# Nanobody design against Dps

The target is Dps, a DNA-binding ferritin-like protein.

Target sequence: MATFVEFISQLHSAKQQSIVWHHQTTCFEVHKTLNNFYDEILGLIDGLVESTSGVYGRPQGYSVQTLKDYVDVQTTYNYFVDLYNYIQTQRAGVYQDTWIQNQIDEVAQLVAETTYLLTLD

Starting nanobody, numbered sequentially along its chain: EVQLVESGGGLVQPGGSLRLSCAASDYLFNLARVGWYRQAPGKGREFVAAIVLYDFTEYADSVKGRFTISRDNSKNTVYLQMNSLRAEDTAVYYCAAKRPEDISRRYWGQGTQVTVSS

Co-folded model of the target and the binder:
């Protein structure tokens, strides 16, 4: 199970990965979908960290994964499907306060919507 | 690879209902997207409804509130419940699907005719 800081670090990694792919893709639909994702996920990360820090203290030990260059829409789609599964399997190791888990639901919803938008043509 | 078979089309009066079925050769939870499209004579195919991973649904504005898409994984079938049918709903309805392994490719069924006429 992920610790809170590991969980947040994964979301930061997804944000940065989305920005890089947004700049590199030649597909306008992917370009716009990724733009929406990294704009929205930033606010959700901020809300999670700030609200939990008031109760549990400021997290230490953030990390960011190595960023990959854009390949194609299939690779991007697979990334977000894997991210959704990561969130849903790892959230049990994060703080169990219902209002924290509700915020994680918003993250999961955003990721799921992103996978949906990537299947549009 | 993926075969889709539509059924349930027919002739119905305005205000009536029909339920379309789409049986898939692949397990439904192995499909990234299953949707319904329709094509009236002389027009292009237009989107009607879709169900995607995690059971998110989407509807065209013209059918919201009247049509409901659902799936039954045990029967490997996606349904389109069409209520309050109108003459402008007359079209051939096609089921389409995408596999998670290649979301750039869409697989089509043969289509089923829906005719709304008094």
């Amino acid at each position: 199970m992920a610790t809170f800081v590991e969980f947040i670090s994964q979301l930061h990694s997804a944000k940065q990965q989305s920005i890089v792919w947004h700049h590199q893709t030649t597909c306008f639909e992917v370009h716009k979908t990724l733009n929406n994702f990294y704009d929205e996920i930033l606010g959700l990360i901020d809300g999670l960290v700030e609200s939990t820090s008031g109760v549990y203290g400021r997290p230490q030990g953030y990390s960011v994964q190595t960023l990959k260059d854009y390949v194609d829409v299939q690779t991007t789609y697979n990334y977000f499907v894997d991210l959704y599964n990561y969130i849903q399997t790892q959230r049990a190791g994060v703080y169990q306060d219902t209002w924290i888990q509700n915020q994680i639901d918003e993250v999961a919803q955003l990721v799921a919507e992103t996978t949906y938008l990537l299947t549009l043509d | 690879e993926v075969q889709l078979v539509e059924s349930g089309g027919g002739l119905v009066q305005p205000g009536g209902s029909l339920r379309l079925s789409c049986a898939a050769s692949d397990y439904l939870f192995n499909l990234a997207r299953v949707g319904w499209y329709r094509q009236a004579p002389g027009k292009g195919r237009e989107f009607v409804a879709a169900i995607v991973l995690y059971d998110f649904t989407e509807y065209a504005d013209s059918v919201k509130g009247r049509f409901t898409i659902s799936r039954d994984n045990s029967k490997n079938t996606v349904y389109l419940q069409m209520n309050s049918l109108r003459a402008e709903d007359t079209a051939v309805y096609y089921c389409a699907a995408k596999r998670p392994e290649d979301i750039s490719r869409r697989y089509w069924g043969q289509g089923t005719q829906v005719t709304v006429s008094s």

All structures and binding effects described here are computed predictions, and none is an experimental measurement.

## The target's C-terminal end

What does R106H do to the starting nanobody, whose CDR3 residue R106 forms a salt bridge with the target's D121?

Predicted affinity is lower, so the starting design remains the parent, the best design so far. The variant cannot be placed reliably on the target. Histidine is shorter than arginine and mostly uncharged, and probably cannot maintain the salt bridge.

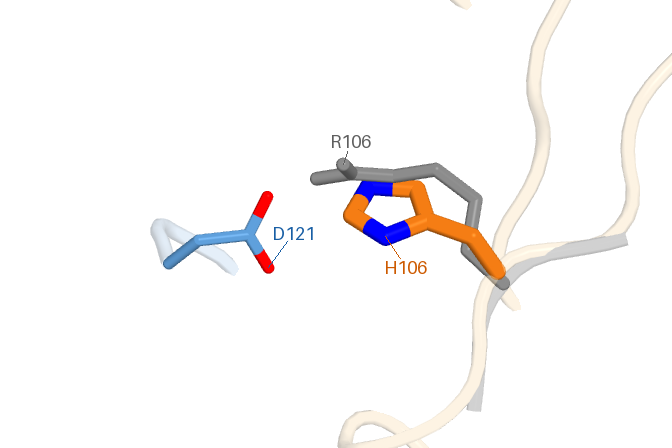
R106H is shown near D121, with the old side chain gray, the new one orange and the target's residues blue. Only one of the repeated predictions is pictured each time, with dashes for its possible hydrogen bonds; the discussion ignores those that don't recur across predictions.

How does the nanobody fare with two CDR3 mutations, E101K and R106F, where E101 only grazes the target's Q74 and R106 pairs with D121?

The pair is predicted to weaken binding and is dropped. No dependable binding geometry emerges. Phenylalanine offers no charge to D121, a plausible cost, but the charge reversal at 101 may also contribute.

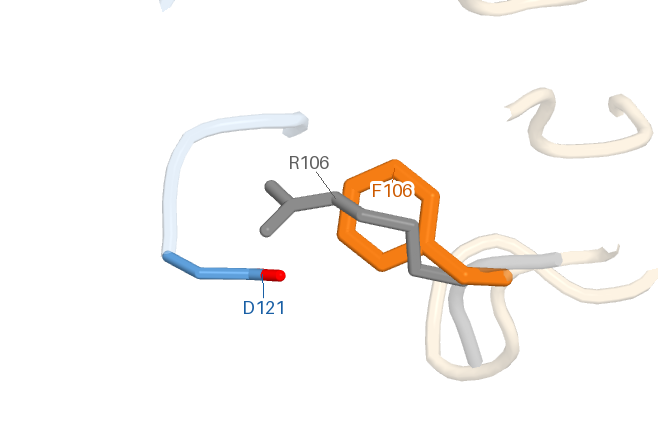
R106F is shown with the target's D121.

What happens with V52F in CDR2 and E101S in CDR3, given that V52 packs against the target's Y116 and E101 hardly reaches Q74?

This design comes out behind in the prediction, and its position on the target is uncertain. A phenyl ring may be too bulky for the space beside Y116, although its effect cannot be separated from that of E101S.

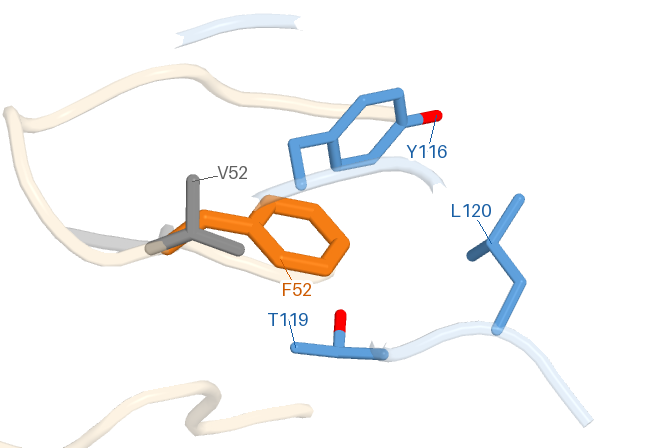
V52F is shown beside the target's Y116, T119 and L120.

## CDR3 and the helix around Q74

The nanobody's I103 rests on the target's V73 and Y77, and its backbone hydrogen-bonds to Q74. What does I103L do?

Predicted affinity falls, and the complex is no longer modelled with confidence. Leucine has the same size and hydrophobic character as isoleucine but branches farther from the backbone, which suggests that this site is sensitive to shape.

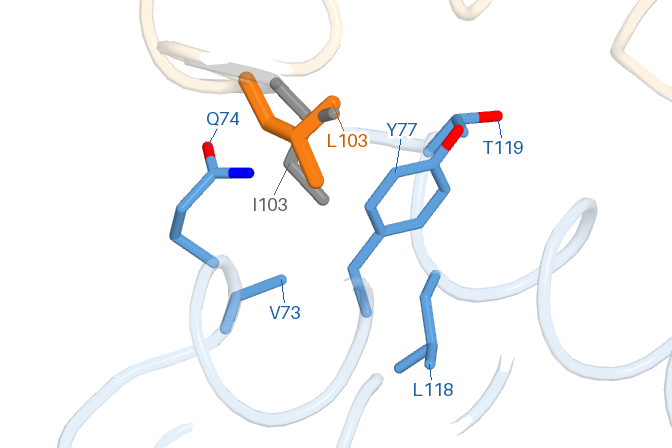
I103L is shown among the target's V73, Q74, Y77, L118 and T119.

What is the effect of P100R, at a CDR3 proline whose backbone hydrogen-bonds to the target's Q74?

The mutation is predicted to strengthen binding, and this design becomes the parent. R100 keeps the backbone bond. In CDR1, A32 now packs against the target's Y77, while R33 loses a hydrogen bond to T119. Replacing rigid proline with a long, flexible residue may let the loops settle better against the helix.

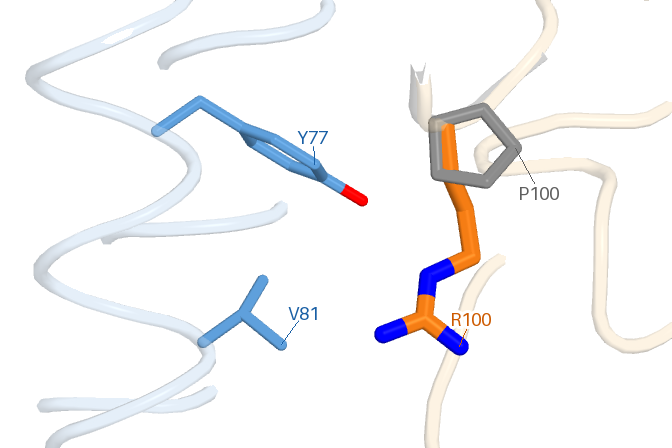
P100R is shown with the target's Y77 and V81.

The nanobody's S104 makes only glancing contact with the target's V73. How does S104R compare?

Predicted affinity is essentially unchanged, and the parent keeps S104. The arginine does form a salt bridge with the target's D72 and packs on V73. Such a bridge may be too exposed to repay the cost of shedding water and immobilizing a long side chain.

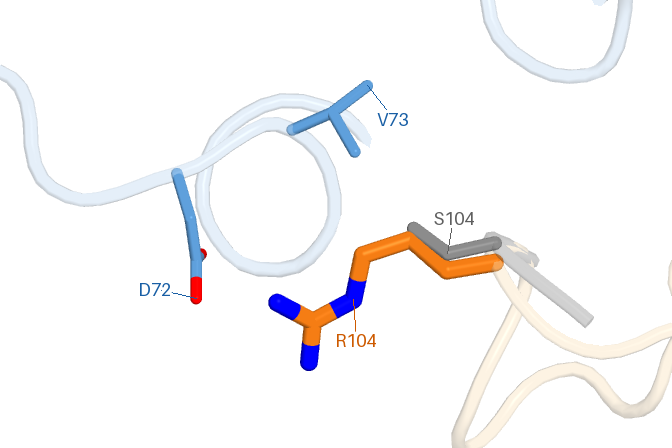
S104R is shown with the target's D72 and V73.

What follows from R100Y, where the parent's R100 holds the target's Q74 through its backbone?

The design comes out far behind in the prediction. Yet Y100 retains the backbone bond and packs on Y77, and the nanobody's Y54 gains a hydrogen bond to the target's N85. These contacts do not explain the loss. A stiff ring may simply suit this position less well than a flexible chain.

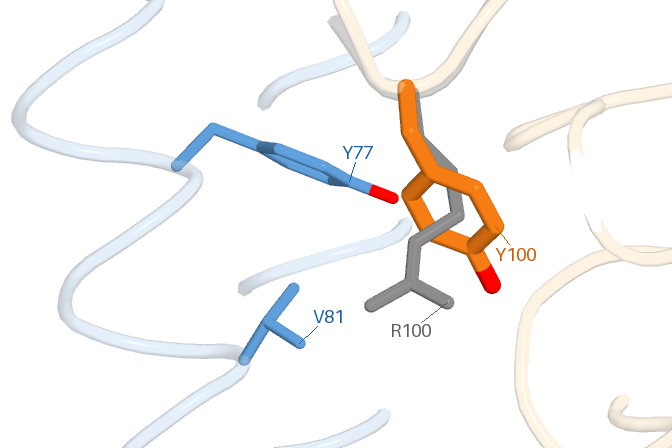
R100Y is shown with the target's Y77 and V81.

How do A32D and R100S fare together, when A32 packs on the target's Y77 and R100 makes its backbone bond to Q74?

Together they are predicted to weaken binding, so A32 and R100 stay. D32 hydrogen-bonds to Y77, and S100 preserves the bond to Q74. Partly burying an aspartate could be costly, as could shortening the side chain at 100, and this design cannot distinguish the two.

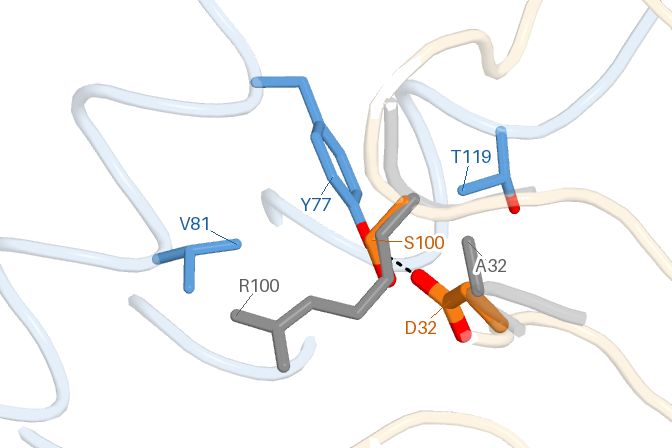
R100S and A32D are shown with the target's Y77, V81 and T119.

## CDR2 and CDR3 across the helical face

In CDR2, Y54 lies against the target's Y84 and A112. What does Y54L change?

Predicted affinity is lower, and the mutation is set aside. Leucine packs on the same two target residues, so the contacts offer no clear reason for the decline.

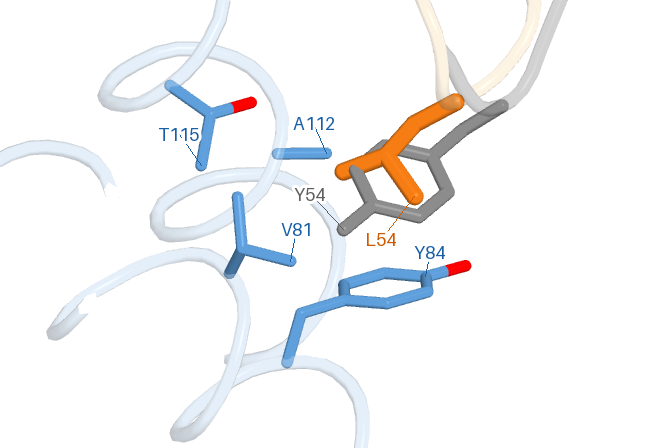
Y54L is shown with the target's V81, Y84, A112 and T115.

The nanobody's V52 packs on the target's Y116, while I103 packs on V73 and Y77 and bonds through its backbone to Q74. What happens with V52D and I103E?

The prediction puts this design far behind the parent, with no trustworthy placement on the target. Both mutations bring a negative charge into a hydrophobic contact, where it would probably lose water without finding a partner. Either or both could be responsible.

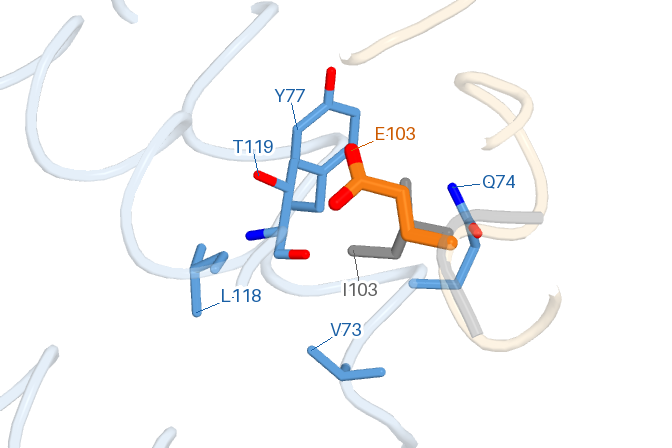
I103E is laid onto the parent's pose, among the target's V73, Q74, Y77, L118 and T119.

What about I103H alone, at the same isoleucine that contacts the target's V73, Q74 and Y77?

Predicted affinity is much lower, and the binding mode is again unresolved. Here the loss belongs to position 103. A flat, polar imidazole is probably a poor substitute for a branched hydrocarbon on this patch.

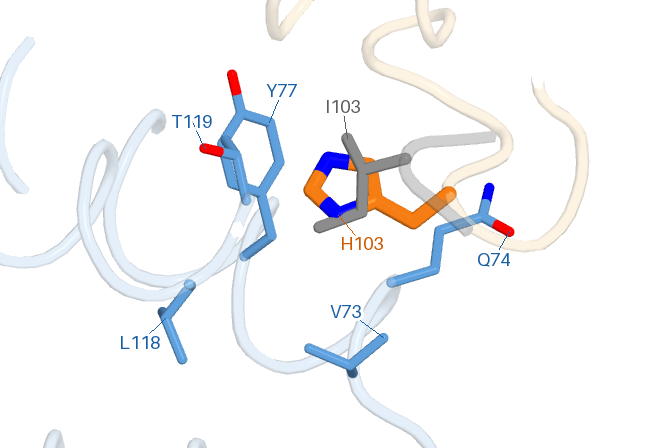
I103H is shown among the target's V73, Q74, Y77, L118 and T119.

What do Y54G and E58D do in CDR2, where Y54 packs on the target's Y84 and A112, and E58 both packs on and hydrogen-bonds to Y116?

The pair is predicted to strengthen binding, and both mutations pass into the new parent. G54 scarcely meets Y84, but the neighboring L53 now packs on the target's V81 and Y84. D58 keeps both interactions with Y116. The nanobody's R33 regains its hydrogen bond to T119, while D102 loses its backbone bond to Q74. Glycine may give the loop room to bring L53 against the helix, though E58D could share the credit.

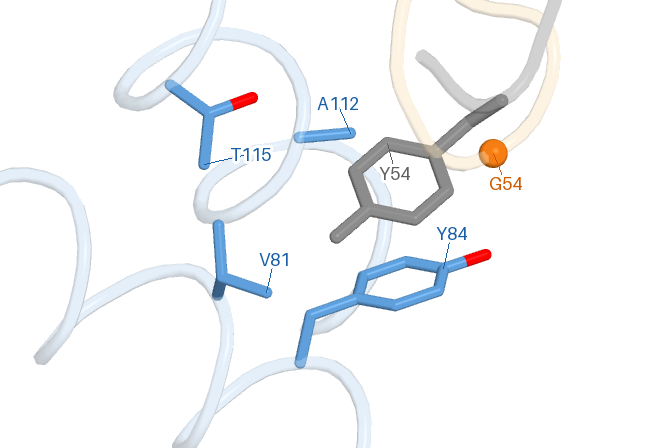
Y54G is shown with the target's V81, Y84, A112 and T115.

In this parent, G54 just brushes the target's Y84, and F56 packs on A112, E113 and Y116. How does G54Y with F56H compare?

It comes out behind in the prediction, and neither mutation is kept. Y54 recovers its contacts with Y84 and A112, but L53 loses Y84, and H56 packs only on Y116. The tyrosine may displace L53, and histidine may cover the helix less well than phenylalanine. Their separate costs are unknown.

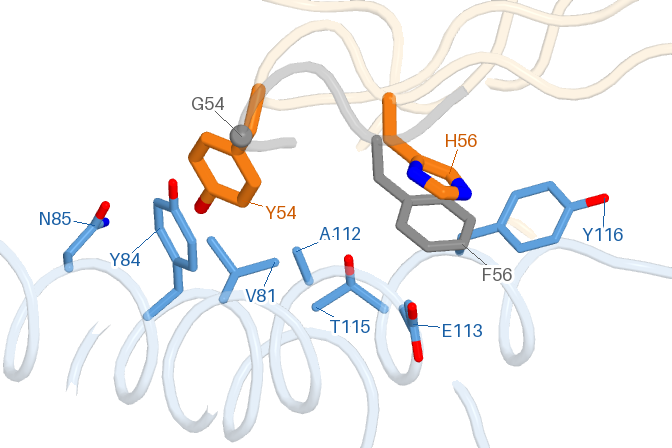
F56H and G54Y are shown with the target's V81, Y84, N85, A112, E113, T115 and Y116.

## Around Y116 and Y77

The nanobody's D58 packs against the target's Y116 and hydrogen-bonds to it. What is the effect of D58M?

Predicted affinity is higher, making this design the parent. Methionine gives up the hydrogen bond but keeps the packing, and the nanobody's A50 now also contacts Y116. A long, flexible chain with a nonpolar stretch seems to suit the tyrosine ring better than a short acid does.

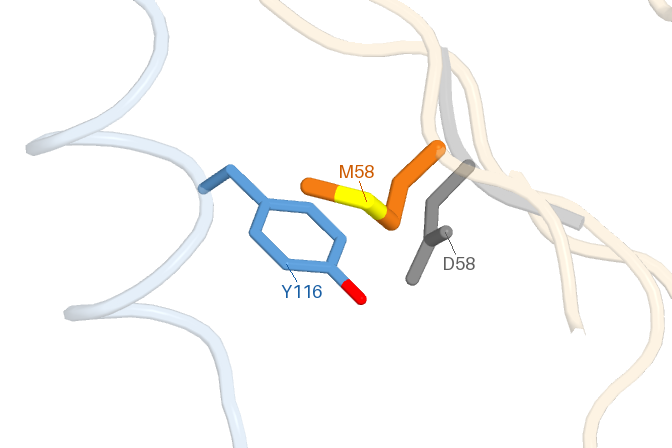
D58M is shown with the target's Y116.

What happens with V52A and E101D, where V52 packs on the target's Y116 and E101 sits at the fringe of Q74?

This design comes out ahead in the prediction, and both mutations are carried forward. A52 still packs on Y116, D101 remains marginal to Q74, and the nanobody's R33 stops packing on T119. No added contact accounts for the gain. Alanine might relieve crowding around Y116, but neither mutation has been tried alone.

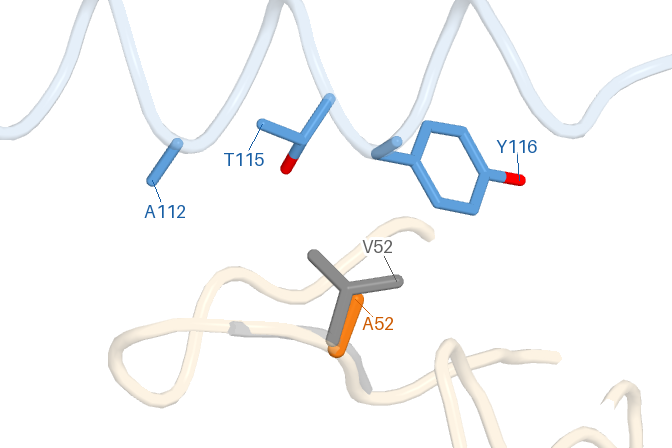
V52A is shown with the target's A112, T115 and Y116.

The nanobody's I103 now packs on the target's V73, Q74, Y77 and T119, with its backbone still bonded to Q74. What does I103R do?

It is predicted to weaken binding sharply, so isoleucine stays. The variant has no well-defined position on the target. Arginine is probably too long and too highly charged for a spot that fits a compact hydrophobic side chain.

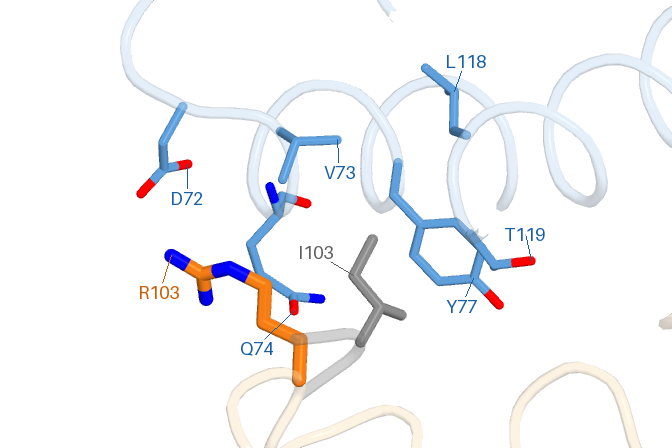
I103R is laid onto the parent's pose, among the target's D72, V73, Q74, Y77, L118 and T119.

How does M58K fare, at the CDR2 methionine that packs on the target's Y116?

The two designs are about level in the prediction, and the parent keeps M58. Lysine also packs on Y116. The nanobody's A50 loses that contact, while R33 regains its packing on T119. Lysine's hydrocarbon stem can probably stand in for methionine while its charged tip stays in water.

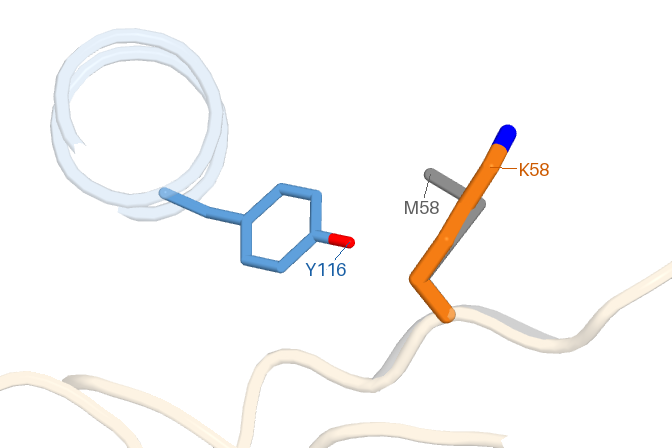
M58K is shown with the target's Y116.

The parent's R100 packs on the target's Y77 and makes a backbone hydrogen bond to Q74. What does R100M change?

Predicted affinity stays about the same, and R100 is retained. Methionine preserves both interactions and also reaches the target's V81. This suggests that length and flexibility matter more here than positive charge.

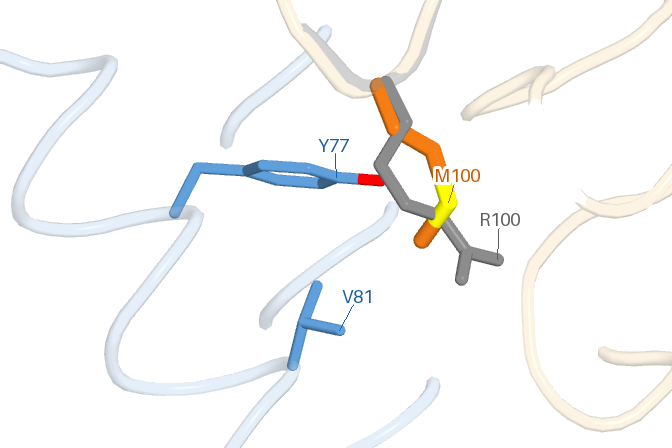
R100M is shown with the target's Y77 and V81.

## The whole interface

The best design carries V52A, Y54G, E58M, P100R and E101D. Its predicted affinity is much higher than that of the starting nanobody, and its interface is modelled with confidence.

Its sequence is: EVQLVESGGGLVQPGGSLRLSCAASDYLFNLARVGWYRQAPGKGREFVAAIALGDFTMYADSVKGRFTISRDNSKNTVYLQMNSLRAEDTAVYYCAAKRRDDISRRYWGQGTQVTVSS

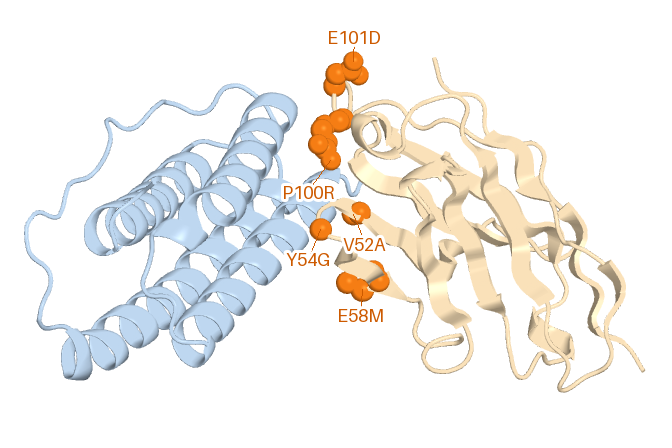
The final complex is shown with the target pale blue, the nanobody pale orange and the side chains that differ from the start as orange spheres.

The predictions favor a binder that packs closely around the target's Y77 and Y116. On the Y77 side, the nanobody's I103 is the least forgiving position tried, and even leucine does not replace it. Position 100 does best with a long, flexible side chain such as arginine or methionine. Both positions hold Q74 through their backbones, while A32 lies against Y77.

Around Y116, the favored arrangement has small alanines at 50 and 52, phenylalanine at 56 and methionine or lysine at 58, with R33 also packing on the ring. Glycine at 54 accompanies L53 packing on the target's V81, Y84 and T115. The preferences at 32, 52 and 56, and for glycine at 54, are less certain because they come from paired mutations.

At the target's C-terminus, the predictions favor keeping R106 to pair with D121. The nanobody's K98, which is never varied, also bridges to D121 and hydrogen-bonds to the backbone of T119.

They argue against polar or charged residues at 103, tyrosine at 100, leucine at 54, loss of the arginine at 106 and, more tentatively, bulk or charge at 52. An extra salt bridge or hydrogen bond is not enough by itself to raise predicted affinity on this surface.